Side-chain swaps in a nanobody against a DUF4939 domain-containing protein

The starting design is a 120-residue nanobody modelled against a DUF4939 domain-containing protein from Cyprininae. Its CDR1 and CDR3 loops lie across a largely helical surface, while CDR2 and part of the framework meet the target's C-terminal stretch. All structures and changes in binding described here come from calculation, not from measurement.

Target sequence: MDPQSTSSPEPSPSRTFTTSLPSCPMARPASFSGEAALCSVFLLQCSLYLEMQPHLFVTERAKVSFIISLLSGRALQWAEALWTAQSPCIHSLEGFIQHFREVFGQSTTEVTVHEDNFKE

Starting nanobody: EVQLVESGGGVVQPGGSLRLSCAASGFLFEYNVLYWYRQAAGIERELIARIRSDGNAKYVDSVKGRFTISRDNSENTMYLQMNSLRAEDTGLYYCAKEGYRGLVIPILIWGQGTLVTVSS

Structure prediction before any mutation:
């Protein structure tokens, strides 16, 4: 009679029988202050973070609020104006991102239109 | 649900005019870049005009001076005024909006198309 251990070795987390992962290793995106060359990287990092945390970001406003919380400088001033005006785009992730890219981003029309590729 | 519905197509003689409409719903219209494309039989869709959220418009050379793209944000509607129509303008005309997958991958979302036939 040899109880392998009497200390209930109930390593419920991270046991071989569970599929639970470690706490989410996703780092928060770096802040964004308005530099156009960093716009797409910032949005990619936000997109990945939102997708990894769906239970925290249930509503469109929660998603937009998260992105605003990462803004600084000129970008935060811009977002503050939208928030104070109760712009419809603070309630729509797609609308916010479209407006954000128009203000801070570089053209992303490669799928549809190149400025140099207009046909005669 | 995003919807784009074109109307105003029909049969017209060379030199004539038509006005196409694109009624939109399911997104924040005023924050979106919008496009007109056309497709002649046996040819891939070609971009003919684009209008940005601020009203800035561009055209391919083949329609410059004859076509005018415009938008009415209060009615969620984009227009294409087509003047001095030619036989080569015959085709299926589509409106489209810019969208994104994962916040960063640009895609187009299409309407159903409206047929324009220019023949004597």
């Amino acid at each position: 009679m040899d109880p392998q251990s009497t200390s209930s070795p109930e390593p419920s987390p991270s046991r071989t029988f569970t599929t639970s992962l470690p706490s989410c290793p996703m780092a928060r995106p770096a802040s964004f202050s308005g530099e156009a060359a960093l716009c797409s990287v910032f949005l990619l990092q936000c997109s990945l973070y939102l997708e990894m945390q769906p239970h925290l970001f249930v509503t469109e406003r929660a998603k937009v609020s998260f992105i605003i919380s990462l803004l600084s400088g000129r970008a935060l001033q811009w977002a503050e104006a939208l928030w104070t005006a109760q712009s419809p785009c603070i309630h729509s992730l797609e609308g916010f991102i479209q407006h954000f890219r128009e203000v801070f981003g570089q053209s992303t029309t490669e799928v549809t239109v190149h400025e140099d590729n207009f046909k005669e | 649900e995003v919807q784009l519905v074109e109307s105003g197509g029909g049969v017209v003689q060379p030199g004539g005019s038509l006005r196409l409409s694109c009624a939109a719903s399911g997104f924040l219209f005023e924050y979106n870049v919008l496009y007109w494309y056309r497709q002649a039989a046996g040819i891939e869709r070609e971009l003919i005009a684009r209008i940005r959220s601020d009203g800035n418009a561009k055209y391919v050379d083949s329609v410059k001076g004859r076509f005018t793209i415009s938008r009415d944000n209060s009615e969620n509607t984009m227009y294409l005024q087509m003047n001095s129509l030619r036989a080569e303008d015959t085709g299926l005309y589509y409106c489209a909006k810019e969208g994104y997958r994962g916040l960063v991958i640009p895609i187009l979302i299409w309407g159903q198309g409206t047929l324009v036939t220019v023949s004597s």

Residues are numbered sequentially along each chain, not by an antibody scheme. In CDR1, L28 rests against target P88, C89 and S92, Y31 hydrogen-bonds to target S87 and lies against C89 and H99, and N32 meets target Q98. In CDR3, K97 forms a salt bridge with target E94, E98 has a backbone hydrogen bond with target Q98, and Y100 lies along target Q98 and R101. Further along the loop, G102 and L103 have backbone hydrogen bonds with target S47 and R101, respectively. Binder L103 also contacts target S47 and L93, and V104 covers target L43 and L44. Toward the target's tail, binder R50 and K58 pair with E115, while binder L47 and K58 touch F118.

Each step makes a swap in the reference, meaning the best design so far, and is judged against it.

Step 1, L28F in CDR1, leaves predicted binding about the same. The phenylalanine keeps the leucine's contacts with target P88 and S92 and trades C89 for G95. The larger hydrophobic group seems to redistribute the packing without improving it, and the starting design remains the reference.

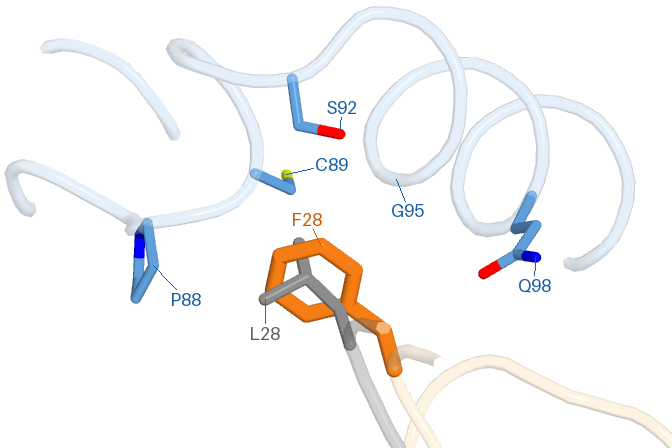
L28F beside target P88, C89, S92 and G95, with the old side chain in gray, the new one in orange and the target's residues in blue. Only one of the repeated predictions is pictured each time, with dashes for its possible hydrogen bonds; some don't hold up in repeat predictions, and the text doesn't count them.

Step 2, Y100R in CDR3, is predicted to be tolerated, with no clear gain. The arginine still lies against target R101, which brings like charges together, and it gives up the tyrosine's contact with Q98. Elsewhere a salt bridge appears between binder K64 and target E120, which may offset the local cost. The swap is not carried forward.

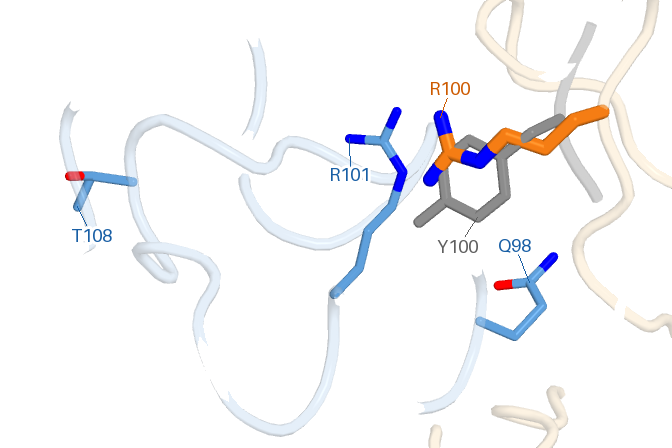
Y100R with target Q98, R101 and T108.

Step 3, S53E in CDR2, is disfavored by the calculation. The serine only grazes target E102, and the glutamate variant cannot be placed on the target reliably, so it offers no contacts to compare. Repulsion between the new carboxylate and E102 is a plausible cause. The reference keeps its serine.

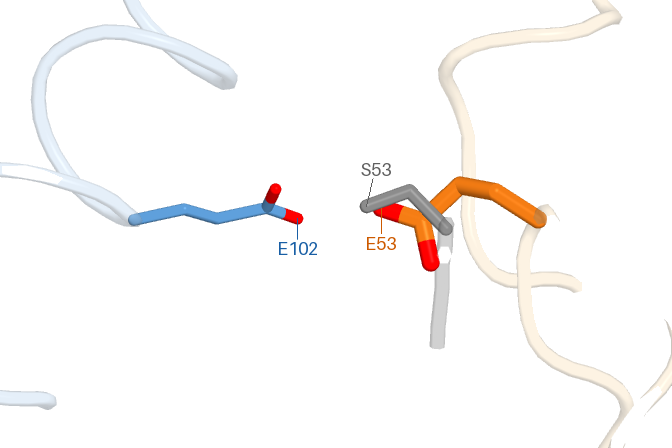
Binder position 53, the site of S53E, and target E102.

In step 4 the swap is G99A in CDR3, and predicted binding is stronger. The glycine has marginal contact with target E94 and Q98, and the alanine merely brushes Q98, so direct packing explains little. The gains appear elsewhere: binder S53 forms a backbone hydrogen bond with target E102, and binder L103 reaches target I97. Alanine allows fewer backbone conformations than glycine, and it may steady the loop in a shape that fits the surface. This variant becomes the reference.

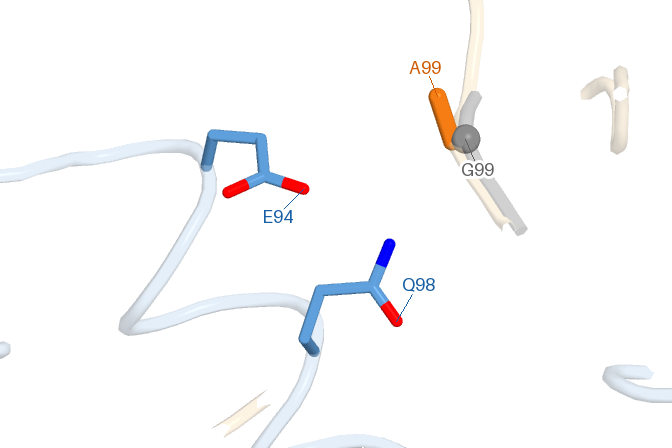
G99A with target E94 and Q98.

Step 5 makes L103N in CDR3, and the predicted effect is negative. The leucine contacts target S47, L93 and I97, whereas the asparagine keeps only I97 of these, along with the backbone hydrogen bond to R101. Other parts of the binder also lose contacts: L28 with target S92, N32 with target Q98, and R52 with target E110, its salt-bridge partner in the reference. A polar amide is probably a poor substitute for leucine against this largely nonpolar patch. Leucine stays.

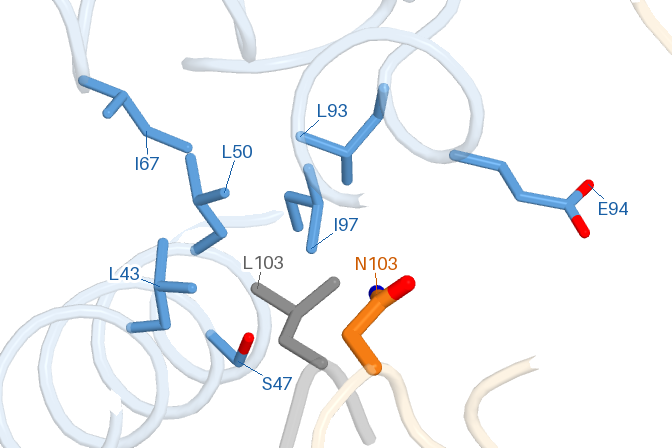
L103N among target L43, S47, L50, I67, L93 and I97.

Step 6, N32Y in CDR1, is predicted to be severely damaging. The asparagine sits against target Q98, but with tyrosine the calculation finds no dependable arrangement of the complex. The ring may be too bulky for the space beside this target helix, although no reliable structure is available to confirm that. The swap is dropped.

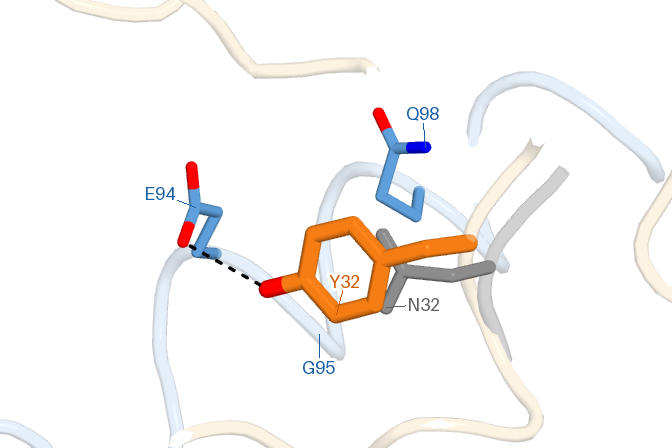
The site of N32Y, with target E94, G95 and Q98.

With Y100V in step 7, predicted binding is weaker. Valine keeps the contact with target R101 but does not reach Q98. Binder E98 gains a salt bridge with R101, while binder L103 loses its backbone hydrogen bond to that residue and binder R52 parts from target E110. The short, branched side chain apparently cannot cover the surface that tyrosine does, and the new charge pair does not make up the difference. Tyrosine is retained.

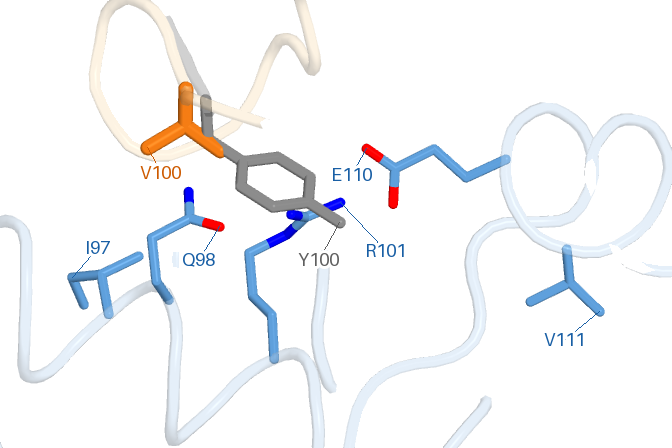
Y100V with target I97, Q98, R101, E110 and V111.

Step 8 introduces Y31W in CDR1, which the calculation disfavors. Tryptophan still lies against target H99, but the tyrosine's hydrogen bond to S87 and its contact with C89 are gone, as is the backbone hydrogen bond between binder S53 and target E102. This suggests that the site suits the shape and hydroxyl group of tyrosine, for which extra aromatic area is no replacement. The reference is unchanged.

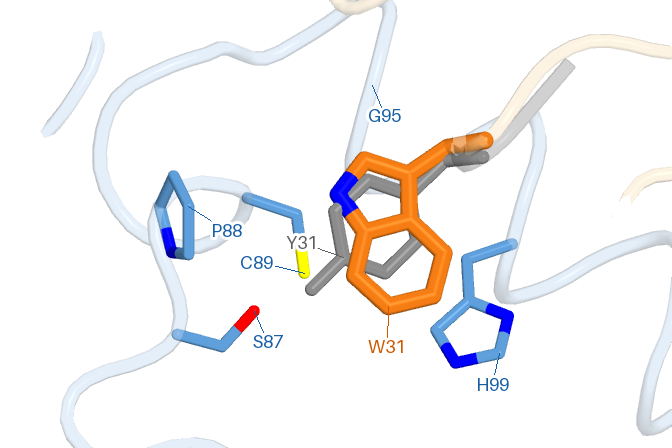
Y31W near target S87, P88, C89 and H99.

Step 9, G102Q in CDR3, is predicted to be advantageous. The backbone hydrogen bond with target S47 survives, and the glutamine adds a hydrogen bond to target E51, one helical turn away. An amide is a good donor to a carboxylate, and this added bond likely accounts for the gain, even though binder R52 loses its salt bridge with target E110. The reference now carries G99A/G102Q.

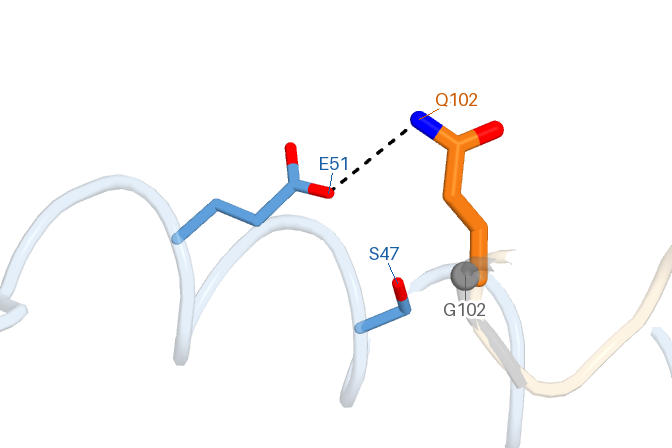
G102Q with target S47 and E51.

In step 10, V104E in CDR3 makes predicted binding much weaker. The valine covers target L43 and L44. The glutamate leaves both, touching S40 and forming a salt bridge with R101 instead, while binder V33 gains contact with target E102. The likely lesson is that a new salt bridge need not repay the cost of uncovering a hydrophobic patch and placing a charge beside it. Valine stays.

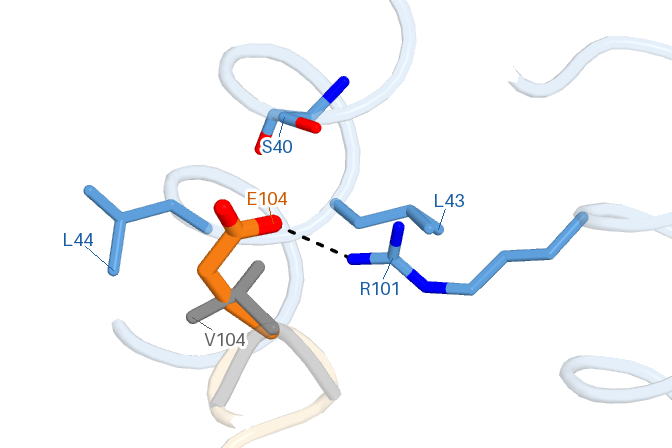
V104E with target S40, L43, L44 and R101.

Step 11 applies Y100R to the G99A/G102Q reference, and the predicted effect is negative. As in step 2, arginine loses target Q98 and sits close to the positive charge of R101. Here it also forms a salt bridge with target E110, but the distant gain at binder K64 does not recur. The contacts do not settle why the outcomes differ, yet the comparison shows that a swap tolerated in one background can be costly in another. It is not kept.

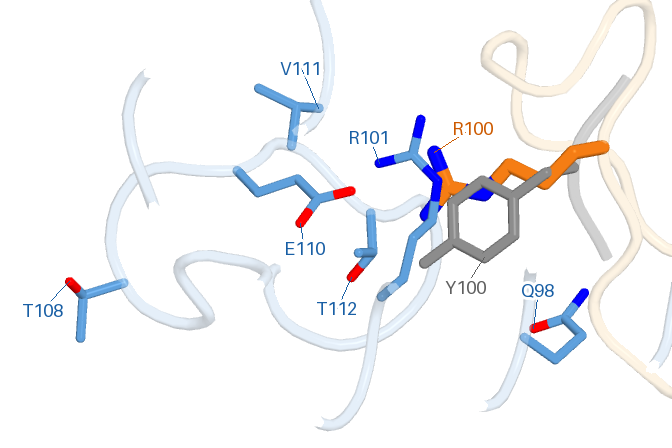
Y100R with target Q98, R101, T108 and E110.

Step 12, Y100S, is strongly disfavored by the calculation. The tyrosine spans target Q98 and R101, and with serine in its place no trustworthy bound structure emerges. Serine offers a hydroxyl but little surface or reach, so the loss of the ring is the probable cause, in keeping with the result for valine. The reference stands.

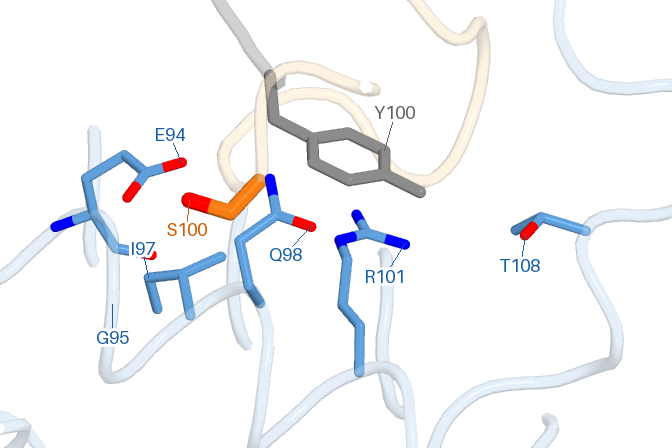
Y100S, with the variant laid onto the earlier design's pose, near target I97, Q98, R101 and T108.

For V33T in CDR1, step 13, the predicted effect is about neutral. The valine is only at the fringe of target E102, and the threonine makes no lasting contact with the target. Binder S53 loses its backbone hydrogen bond with E102, at no evident cost. The side chains are similar in size and shape, which may be why the exchange matters little. The reference keeps valine.

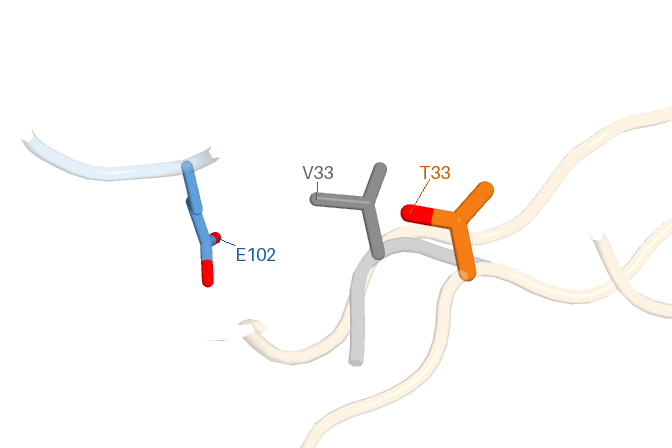
V33T with target E102.

Step 14, V104Y, is predicted to be tolerated but brings no advantage. The tyrosine holds target L44 and lets go of L43, while binder Y100 gains contact with target I97. Set beside the glutamate result, this suggests that the position can accept a larger side chain if it is uncharged and still covers part of the leucine patch. The swap is not adopted.

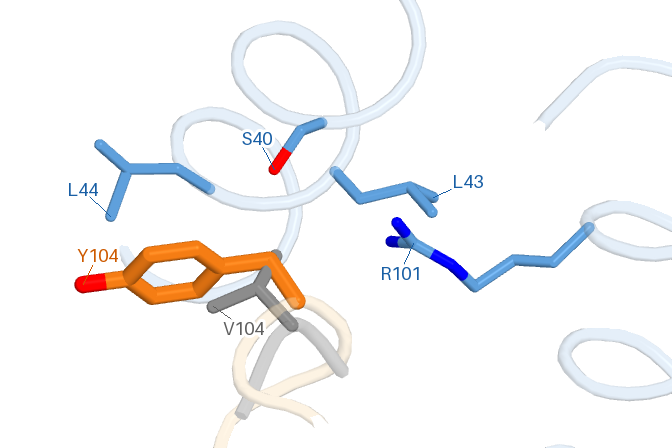
V104Y with target S40, L43, L44 and R101.

Step 15, K58Y in CDR2, is favored by the calculation. Although the lysine meets target E115 and F118 in the starting design, it has no persistent partner in the current reference. The tyrosine settles against target V111 and the nanobody shifts on the target, with framework L47 also reaching V111 and binder L28 leaving target S92. A small hydrophobic cluster around V111 plausibly supplies the gain, though its effect cannot be separated from that of the shift. The swap joins the reference.

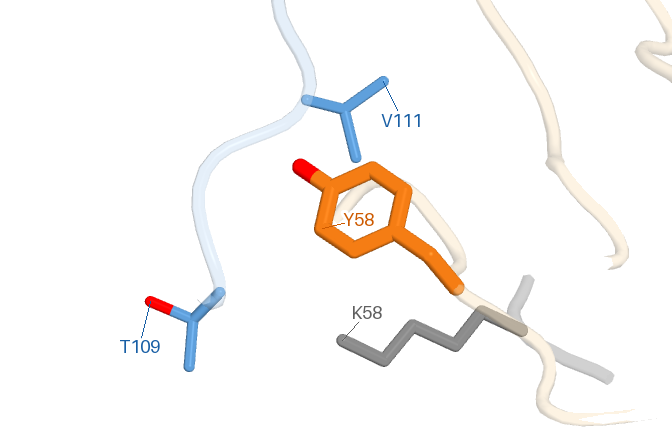
K58Y with target T109 and V111.

In step 16, Y100H, predicted binding is far weaker. Where tyrosine lies along target Q98 and R101, histidine yields no reliable model of the complex. An aromatic ring alone therefore seems insufficient, perhaps because imidazole is smaller and more polar than the ring it replaces. Tyrosine remains.

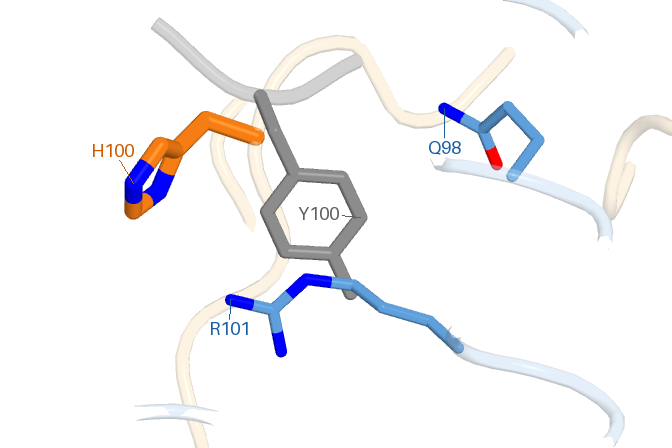
Y100H, with the variant laid onto the earlier design's pose, beside target Q98 and R101.

The best design of the series carries K58Y/G99A/G102Q. Its predicted binding is much stronger than that of the starting design, although confidence in the modelled interface is only moderate.

Final nanobody: EVQLVESGGGVVQPGGSLRLSCAASGFLFEYNVLYWYRQAAGIERELIARIRSDGNAYYVDSVKGRFTISRDNSENTMYLQMNSLRAEDTGLYYCAKEAYRQLVIPILIWGQGTLVTVSS

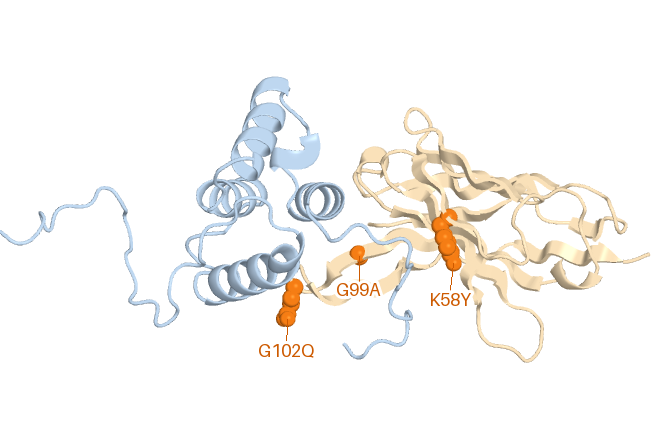
The whole final complex, with the target in pale blue, the binder in pale orange and the side chains of K58Y/G99A/G102Q as orange spheres.

Against this target, the predictions favor a CDR3 that combines nonpolar packing with well-placed polar groups. Binder L103 lies against target C46, S47, L93 and I97, and an uncharged residue at 104, valine or tyrosine, covers some or all of the patch at target L43 and L44. No replacement tried at binder position 100 improves on tyrosine, which spans target Q98 and R101. Alanine is preferred to glycine at binder position 99, glutamine at 102 reaches target E51, and binder K97, which is never varied, pairs with target E94.

Outside CDR3, the predictions favor tyrosine at binder position 31 for target S87, C89 and H99, the compact asparagine at 32, and tyrosine at 58 alongside L47 on target V111. Leucine and phenylalanine serve about equally at binder position 28. Binder R52, S53 and V33 gather around target E102 in the final model, with the small serine supplying hydrogen bonds. The swaps to avoid in the binder are glutamate at 53 or 104, a polar amide at 103, a bulkier ring at 31, an added ring at 32, and a smaller or positively charged side chain at 100.